Editing an antibody against a nucleotide hydrolase

The target is a putative 2'-deoxynucleoside 5'-phosphate N-hydrolase 1 from an animal, or possibly one domain of it. The site combines helices, a strand and connecting loops, and the binder is an antibody Fv.

Target sequence: MRWAIAGQNMSQSGRQDVAIYQQIVTCLKSYGTVLTEHVAFPELELVEKNLNDAEILERDMQWLSKAQVVVAEVTQPSLGVGFEIARAITLNKPVLCLFRPSSGQRLSALIRGSANNRSFFVGNYEQRDDFEKFIQDFMGYCSQKRTV

Starting binder: VH: QVQLVQSGAEVKKPGASVKVSCKASGYTFTDYYIHWVRQAPGQGLEWMGTISKNGKWANYAQKFQGRVSMTRDTSTSTVYMELSSLRYEDTAVYYCAREDRDYNTKVLTFTFRGLAYWGQGTLVTVSS VL: QSVLTQPASVSGSPGQSITISCTGTSSDVGNLIYASWYQQHPGKAPKLMIYEVSKRPSGVSSRFSGSKSGNTASLTISGLQAEDEADYYCFSIAGIDVYVFGGGTKLTVL

Computed backbone of the complex, before any changes:
């Protein structure tokens, strides 16, 4: 199972956010290969240092195209994450959005409205075990869809 | 009949450690988080921390970071809270409480139902 | 100091309605969407009265109700009775696996 994870740049996050993104990546690795694991590491800005905007876009779209499923952390607003989610939808990739309501952030109506509970889910987490459970159940739905 | 039964009262000297137990019954032990909450005499409730369902991790209030350890033993359905380097201001009643949540697998959503079940409390007195 | 602020005390006469407030004082508590309320009589463990802002557990009197507006959660007790005299605490999620109690409110029934 090839995964793409979309999330806000980790270099702009606090220590708690770094730990959570790394836990998400670790959980996903138990189900397959994570194509975009660099999102969870503090060196992200250094990885992109010598790429122009078109090269960054092309790289990210190639990773997204190869992915079988997409997980997005959507608590902090990000135009880039929203763009990737929209592309995942048009590519018919299953999507799991992870949102923390107690952050005080408001999730975009466009993301909430995309939830159909078959191929697009929004998991509201407040505990680390919550997103592990969401990922486990999401994988169960994805496996059912691939049974032929 | 969910029950949380705590160990008995303790008297400790400053600088010592205390380990309070909380034995759970009447439910599937590994399905729920356990919280520890204390209350000094005449004071309000103070959240100390929580331990995950499987005990792989715990999260502590910043005030107690470095002095508190929470563990669980699934073979005895018991949660433990250990507080080290005790001070006079650690004199308090220590409670364990179970966090209740419902899960809807069809929409991948938890509800939060609060701390519905509490232990009877354990008085820890720190005196010389 | 708690990031959840409650009045230190409130009072009312039997039969009156009273309201206890709980206000978030930092962004860490969000908009209190998971607020819960606990009643504590002297020498007793706390009892859950309201969860998820406004829901009552089985066995809690309908005289107890909860609401919120913005960053303020409220517990309302209608038809005050002598046994309502107790300490009341609000409780909220304050981060990933981080929780906080309000400072508590002593209710006196006069």
């Amino acid at each position: 199972m090839r995964w793409a994870i979309a999330g806000q740049n980790m270099s702009q996050s606090g220590r708690q956010d770094v730990a959570i993104y790394q836990q998400i990546v670790t959980c996903l690795k138990s189900y397959g290969t994570v194509l975009t694991e660099h999102v969870a590491f503090p060196e992200l800005e250094l990885v992109e240092k010598n790429l122009n905007d078109a090269e960054i876009l092309e790289r990210d779209m190639q990773w997204l195209s190869k992915a079988q499923v997409v997980v997005a952390e959507v608590t902090q607003p990000s135009l880039g994450v929203g763009f990737e989610i929209a592309r995942a939808i048009t590519l018919n990739k299953p999507v799991l959005c992870l949102f923390r309501p107690s952050s005080g952030q408001r999730l975009s109506a466009l993301i909430r409205g995309s939830a159909n509970n078959r191929s697009f889910f929004v998991g509201n987490y407040e505990q680390r075990d919550d997103f592990e459970k969401f990922i486990q159940d999401f994988m169960g739905y994805c496996s059912q869809k691939r049974t032929v | 009949q969910v029950q949380l039964v705590q160990s008995g009262a303790e008297v400790k000297k400053p600088g010592a450690s205390v380990k309070v137990s909380c034995k759970a019954s009447g439910y599937t032990f590994t399905d729920y988080y356990i919280h520890w909450v204390r209350q000094a005499p005449g004071q309000g409730l103070e959240w100390m921390g929580t331990i995950s369902k499987n005990g792989k991790w715990a999260n502590y209030a910043q005030k107690f970071q470095g002095r508190v350890s929470m563990t669980r033993d699934t073979s005895t359905s018991t949660v433990y809270m250990e507080l080290s380097s005790l001070r006079y201001e650690d004199t308090a009643v220590y409670y364990c409480a179970r966090e209740d949540r419902d899960y809807n697998t069809k929409v991948l959503t938890f509800t939060f139902r609060g701390l519905a079940y509490w232990g009877q409390g354990t008085l820890v007195t720190v005196s010389s | 100091q708690s990031v959840l602020t409650q009045p230190a005390s409130v009072s009312g006469s039997p039969g009156q309605s009273i309201t206890i407030s709980c206000t978030g004082t930092s962004s860490d508590v969000g908009n209190l969407i998971y607020a819960s309320w606990y009643q504590q009589h002297p020498g007793k463990a706390p009892k859950l009265m309201i969860y998820e802002v406004s829901k009552r557990p089985s066995g809690v009197s309908s005289r107890f109700s909860g609401s919120k507006s913005g960053n303020t959660a409220s517990l309302t007790i209608s038809g005050l009775q002598a046994e309502d005299e107790a300490d009341y605490y609000c409780f909220s999620i304050a981060g990933i696996d981080v929780y906080v109690f309000g400072g508590g409110t002593k209710l006196t029934v006069l």

Binder residues are marked HC (heavy chain) or LC (light chain), and unmarked residues belong to the target. Numbering runs sequentially along each chain. Initially, CDR-H3 lies against Asp130, Lys133 and Phe134, both chains meet Gln127, and the light chain reaches Ile20, Pro101 and Glu126.

All structures here are modeled, and every verdict on binding is computed from those models rather than measured. Each variant is compared with the parent sequence, meaning the best design so far.

1. What happens with HC R101Y plus LC Y99D? Prediction: The pair underperforms badly in silico. In the parent sequence, HC Arg101 forms a salt bridge with Asp130, and LC Tyr99 hydrogen-bonds to Gln127. The variant cannot be placed reliably. Removing positive charge and adding negative charge may suit this acidic patch poorly, though the effects are not separated.

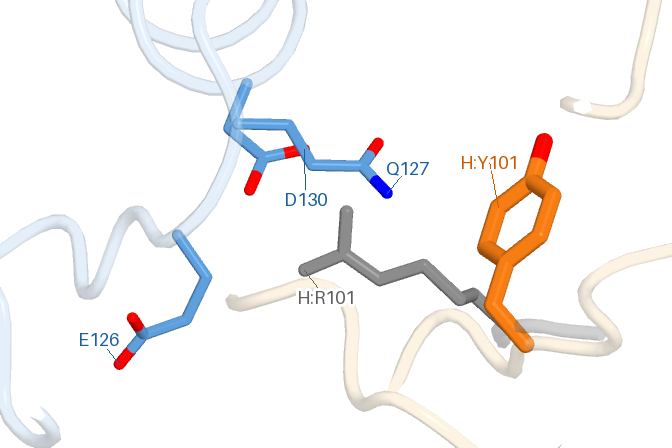
HC R101Y overlaid on the parent pose near Glu126, Gln127 and Asp130, with the old side chain gray, the new one orange and target residues blue. Only one of the repeated predictions is pictured each time, with dashes for its possible hydrogen bonds; some don't hold up in repeat predictions, and the text doesn't count them.

2. What about HC R101S alone? Prediction: It is predicted to weaken binding greatly. No dependable pose emerges. Serine is short and neutral, so it probably cannot replace arginine's pairing with Asp130 or its reach to Gln127.

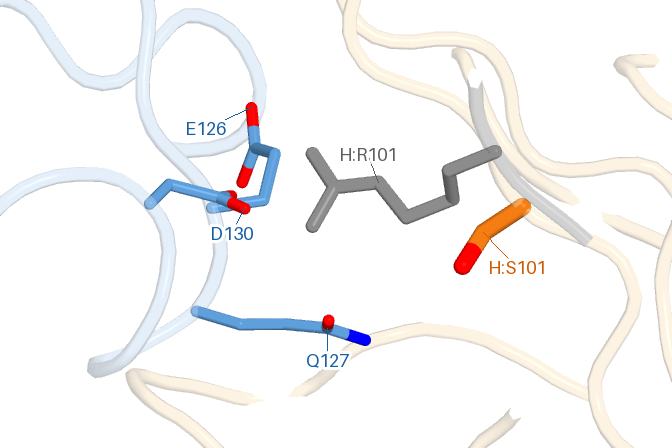
HC R101S with target Glu126, Gln127 and Asp130.

3. How does HC T109A fare? Prediction: The variant underperforms in silico. HC Thr109 only grazes Phe134, and the variant's pose is uncertain, so contacts explain little. Threonine's branched, hydroxyl-bearing side chain may help shape CDR-H3.

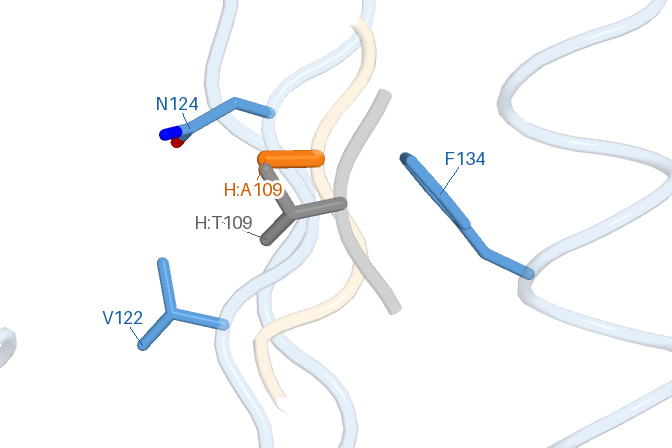
HC T109A with target Val122, Asn124 and Phe134.

4. What do HC F110W and LC Y34F do together? Prediction: Binding is predicted to weaken sharply. HC Phe110 rests against Asp130, Lys133 and Phe134, and LC Tyr34 against Glu126. Tryptophan may be too bulky here, but with paired edits and no trustworthy pose, the cause stays open.

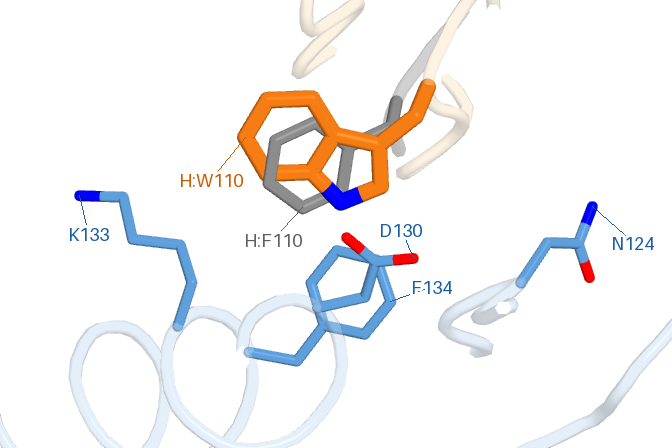
HC F110W with target Asn124, Asp130, Lys133 and Phe134.

5. What is the effect of LC V29Y? Prediction: Modeled binding is about the same. Valine merely brushes Ser102, whereas tyrosine lies against Ser102 and Arg100 and hydrogen-bonds to the latter. The added contacts bring no clear benefit, and the edit is left behind.

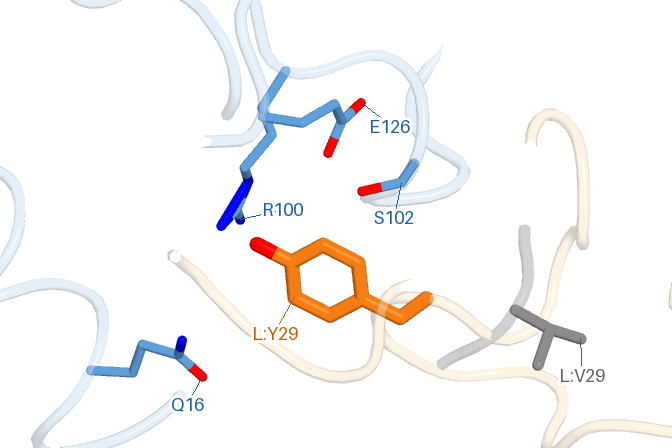
LC V29Y with target Gln16, Arg100, Ser102 and Glu126.

6. How does LC I33F compare? Prediction: It is predicted to weaken binding. LC Ile33 makes a nonpolar contact with Pro101, while the variant has no reliable pose. A broad, rigid ring may fit there less well than a compact branched chain.

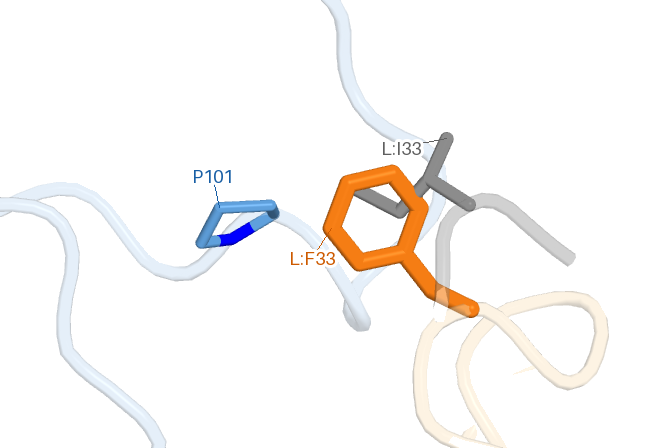
LC I33F with target Pro101.

7. What follows from LC Y34L? Prediction: The variant roughly ties the parent sequence in silico and is not kept. Leucine preserves the contact with Glu126, suggesting that an aromatic ring is optional. Elsewhere, LC Asp97 loses its hydrogen bond to the Arg128 backbone.

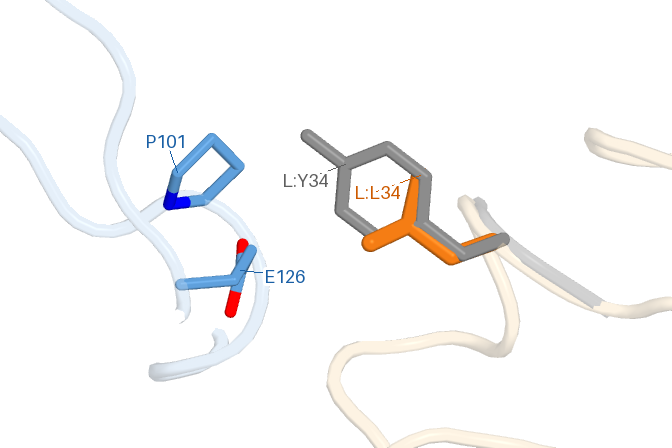
LC Y34L with target Pro101 and Glu126.

8. What does LC S27A do? Prediction: Computed binding is essentially unchanged, so serine stays. Its faint contact with Ser102 and Ser103 disappears in the variant. LC Asn31 gains a hydrogen bond to the Pro101 backbone while LC Asp97 loses its bond to the Arg128 backbone, perhaps an even trade.

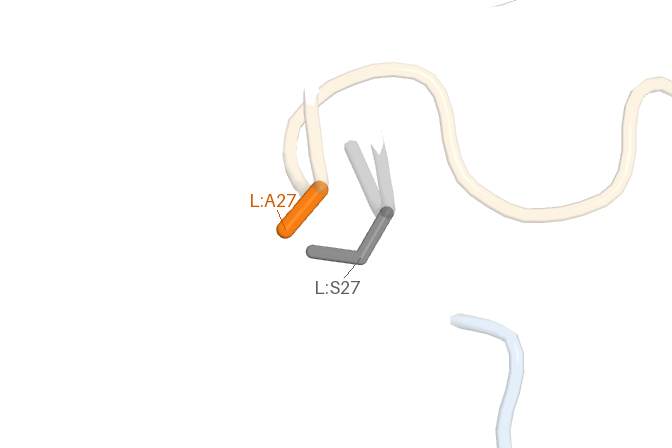
LC S27A, with no target residue close enough to draw.

9. What comes of combining HC E99Q, T105I and F110Y? Prediction: The combination is predicted to strengthen binding greatly. HC Gln99 keeps the hydrogen bond to Gln127, while HC Ile105 gives up threonine's backbone bond to Tyr141. HC Tyr110 stays against Asp130 and Phe134 but leaves Lys133.

Neighboring contacts shift too. HC Val107 and HC Leu108 gain backbone hydrogen bonds to Asn124, and HC Leu108 meets Val122, while HC Tyr103 leaves Lys133 and HC Val107 leaves Asn117. Closer pairing with the target strand and less negative charge may both help, but no single edit can be credited. All three enter the parent sequence.

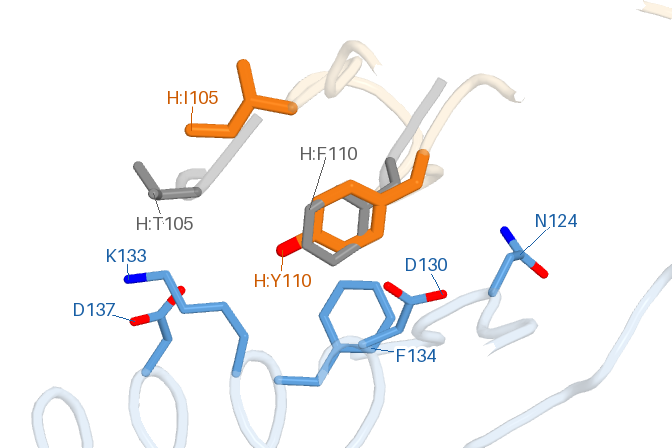
HC F110Y and T105I with target Asn124, Asp130, Lys133, Phe134 and Asp137.

10. How does HC D102G fare? Prediction: It outperforms the parent sequence in silico and is carried forward. Neither residue touches the target consistently, and HC Tyr33 loses a hydrogen bond to Asp129, so contacts do not explain the gain. Glycine may relax the loop, or removing aspartate may ease repulsion from the acidic site.

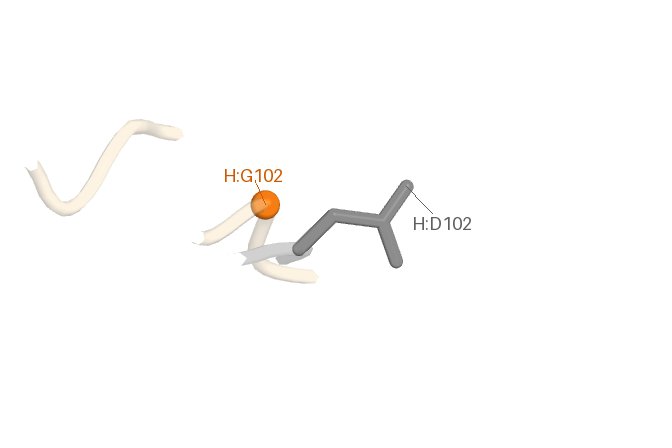
HC D102G, with no target residue close enough to draw.

11. What happens with HC R101K plus LC I96L? Prediction: Binding is predicted to strengthen, and both edits are kept. Lysine packs less against Gln127 but retains the hydrogen bond to it and the Asp130 salt bridge. LC Leu96 keeps Ile20 and Tyr125, trading Arg100 for Gln127 and Phe131. A better nonpolar fit may outweigh losing the HC Tyr33 hydrogen bond to Gln127 and the LC Asp97 salt bridge to Arg128, though neither edit is tested alone.

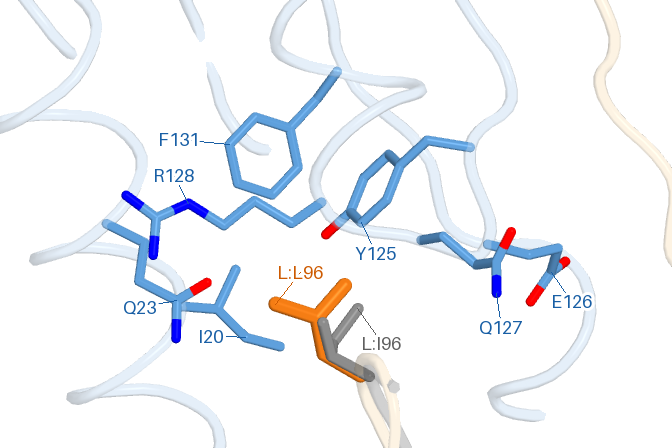
LC I96L with target Ile20, Gln23, Tyr125, Glu126, Gln127, Arg128 and Phe131.

12. What about HC K53I with HC T109S? Prediction: This pair underperforms in silico and is dropped. HC Ile53 keeps the backbone hydrogen bond to Asp129 and adds packing, and HC Tyr33 regains a bond there. HC Ser109 still touches Asn124 but lacks the hydrogen bond that threonine now makes. That loss, or the removal of positive charge near Asp129, could be responsible.

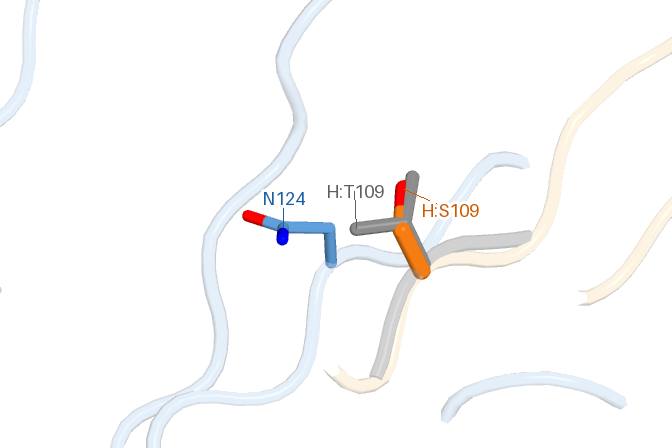
HC T109S with target Asn124.

13. How do LC G30A, N31D and Y34V perform together? Prediction: They are predicted to weaken binding. LC Asn31 hydrogen-bonds to the backbone of Pro101 and Ser102 and sits against Ser102 and Gly104, which aspartate only skims. LC Val34 hardly reaches Glu126, and LC Ala30 retains only part of glycine's already faint contact. The looser CDR-L1 fit probably matters, but individual contributions are unclear.

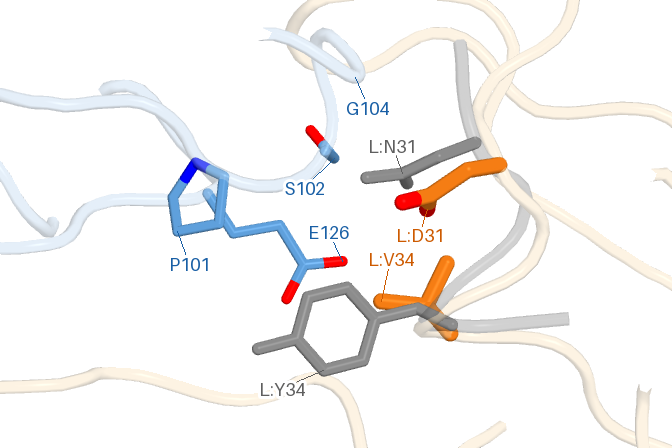
LC N31D and Y34V with target Pro101, Ser102, Gly104 and Glu126.

14. What is the effect of HC G55S? Prediction: Modeled binding holds level, and the parent sequence stands. Glycine has no lasting target contact and serine just grazes Asp129, apparently too little to matter.

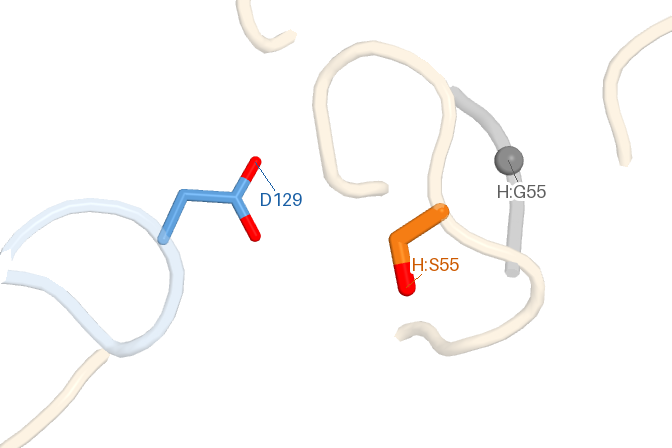
HC G55S with target Asp129.

15. What does LC Y99S do? Prediction: It performs much like the parent sequence in silico and is not adopted. Tyrosine's hydrogen bond to Gln127 disappears, but HC Phe112 now rests against that residue, possibly compensating.

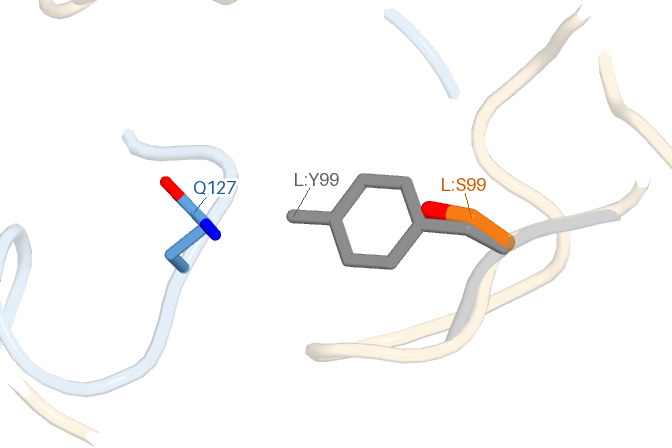
LC Y99S with target Gln127.

The best design is variant 11, which carries HC E99Q, R101K, D102G, T105I and F110Y, plus LC I96L. It far outperforms the starting binder in silico, and its interface is modeled with confidence.

Final binder: VH: QVQLVQSGAEVKKPGASVKVSCKASGYTFTDYYIHWVRQAPGQGLEWMGTISKNGKWANYAQKFQGRVSMTRDTSTSTVYMELSSLRYEDTAVYYCARQDKGYNIKVLTYTFRGLAYWGQGTLVTVSS VL: QSVLTQPASVSGSPGQSITISCTGTSSDVGNLIYASWYQQHPGKAPKLMIYEVSKRPSGVSSRFSGSKSGNTASLTISGLQAEDEADYYCFSIAGLDVYVFGGGTKLTVL

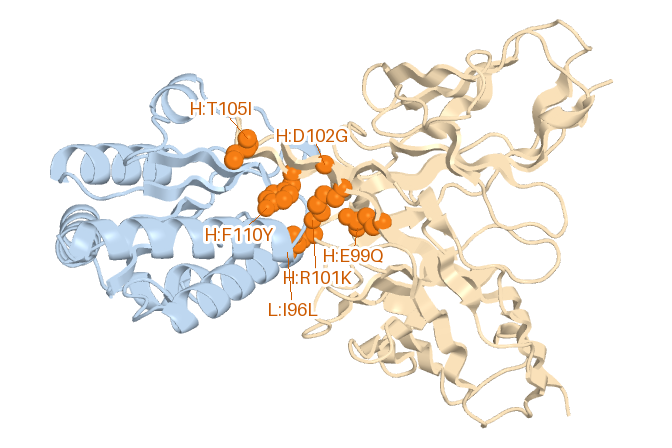
The final complex, with the target pale blue, the binder pale orange and side chains that differ from the start as orange spheres.

What does this target want from a binder? The predictions favor a CDR-H3 whose HC 107 to 110 stretch hydrogen-bonds to Asn124, with HC Leu108 covering Phe121, Val122 and Phe134. They favor a long, positive side chain at HC 101 for Asp130, threonine at HC 109 and glycine at HC 102. Neutral glutamine at HC 99 and tyrosine at HC 110 are supported as part of a combination.

On the light chain, the preferred model has aliphatic side chains at LC 96, against Ile20, Tyr125 and Phe131, and at LC 33, against Pro101. LC Asn31 bonds to the target backbone, and either tyrosine or leucine at LC 34 reaches Glu126.

The predictions argue against removing the charge at HC 101, shrinking HC 109 or placing phenylalanine at LC 33. More tentatively, since the evidence comes from combined edits, they discourage tryptophan at HC 110 and new acidic residues facing the site.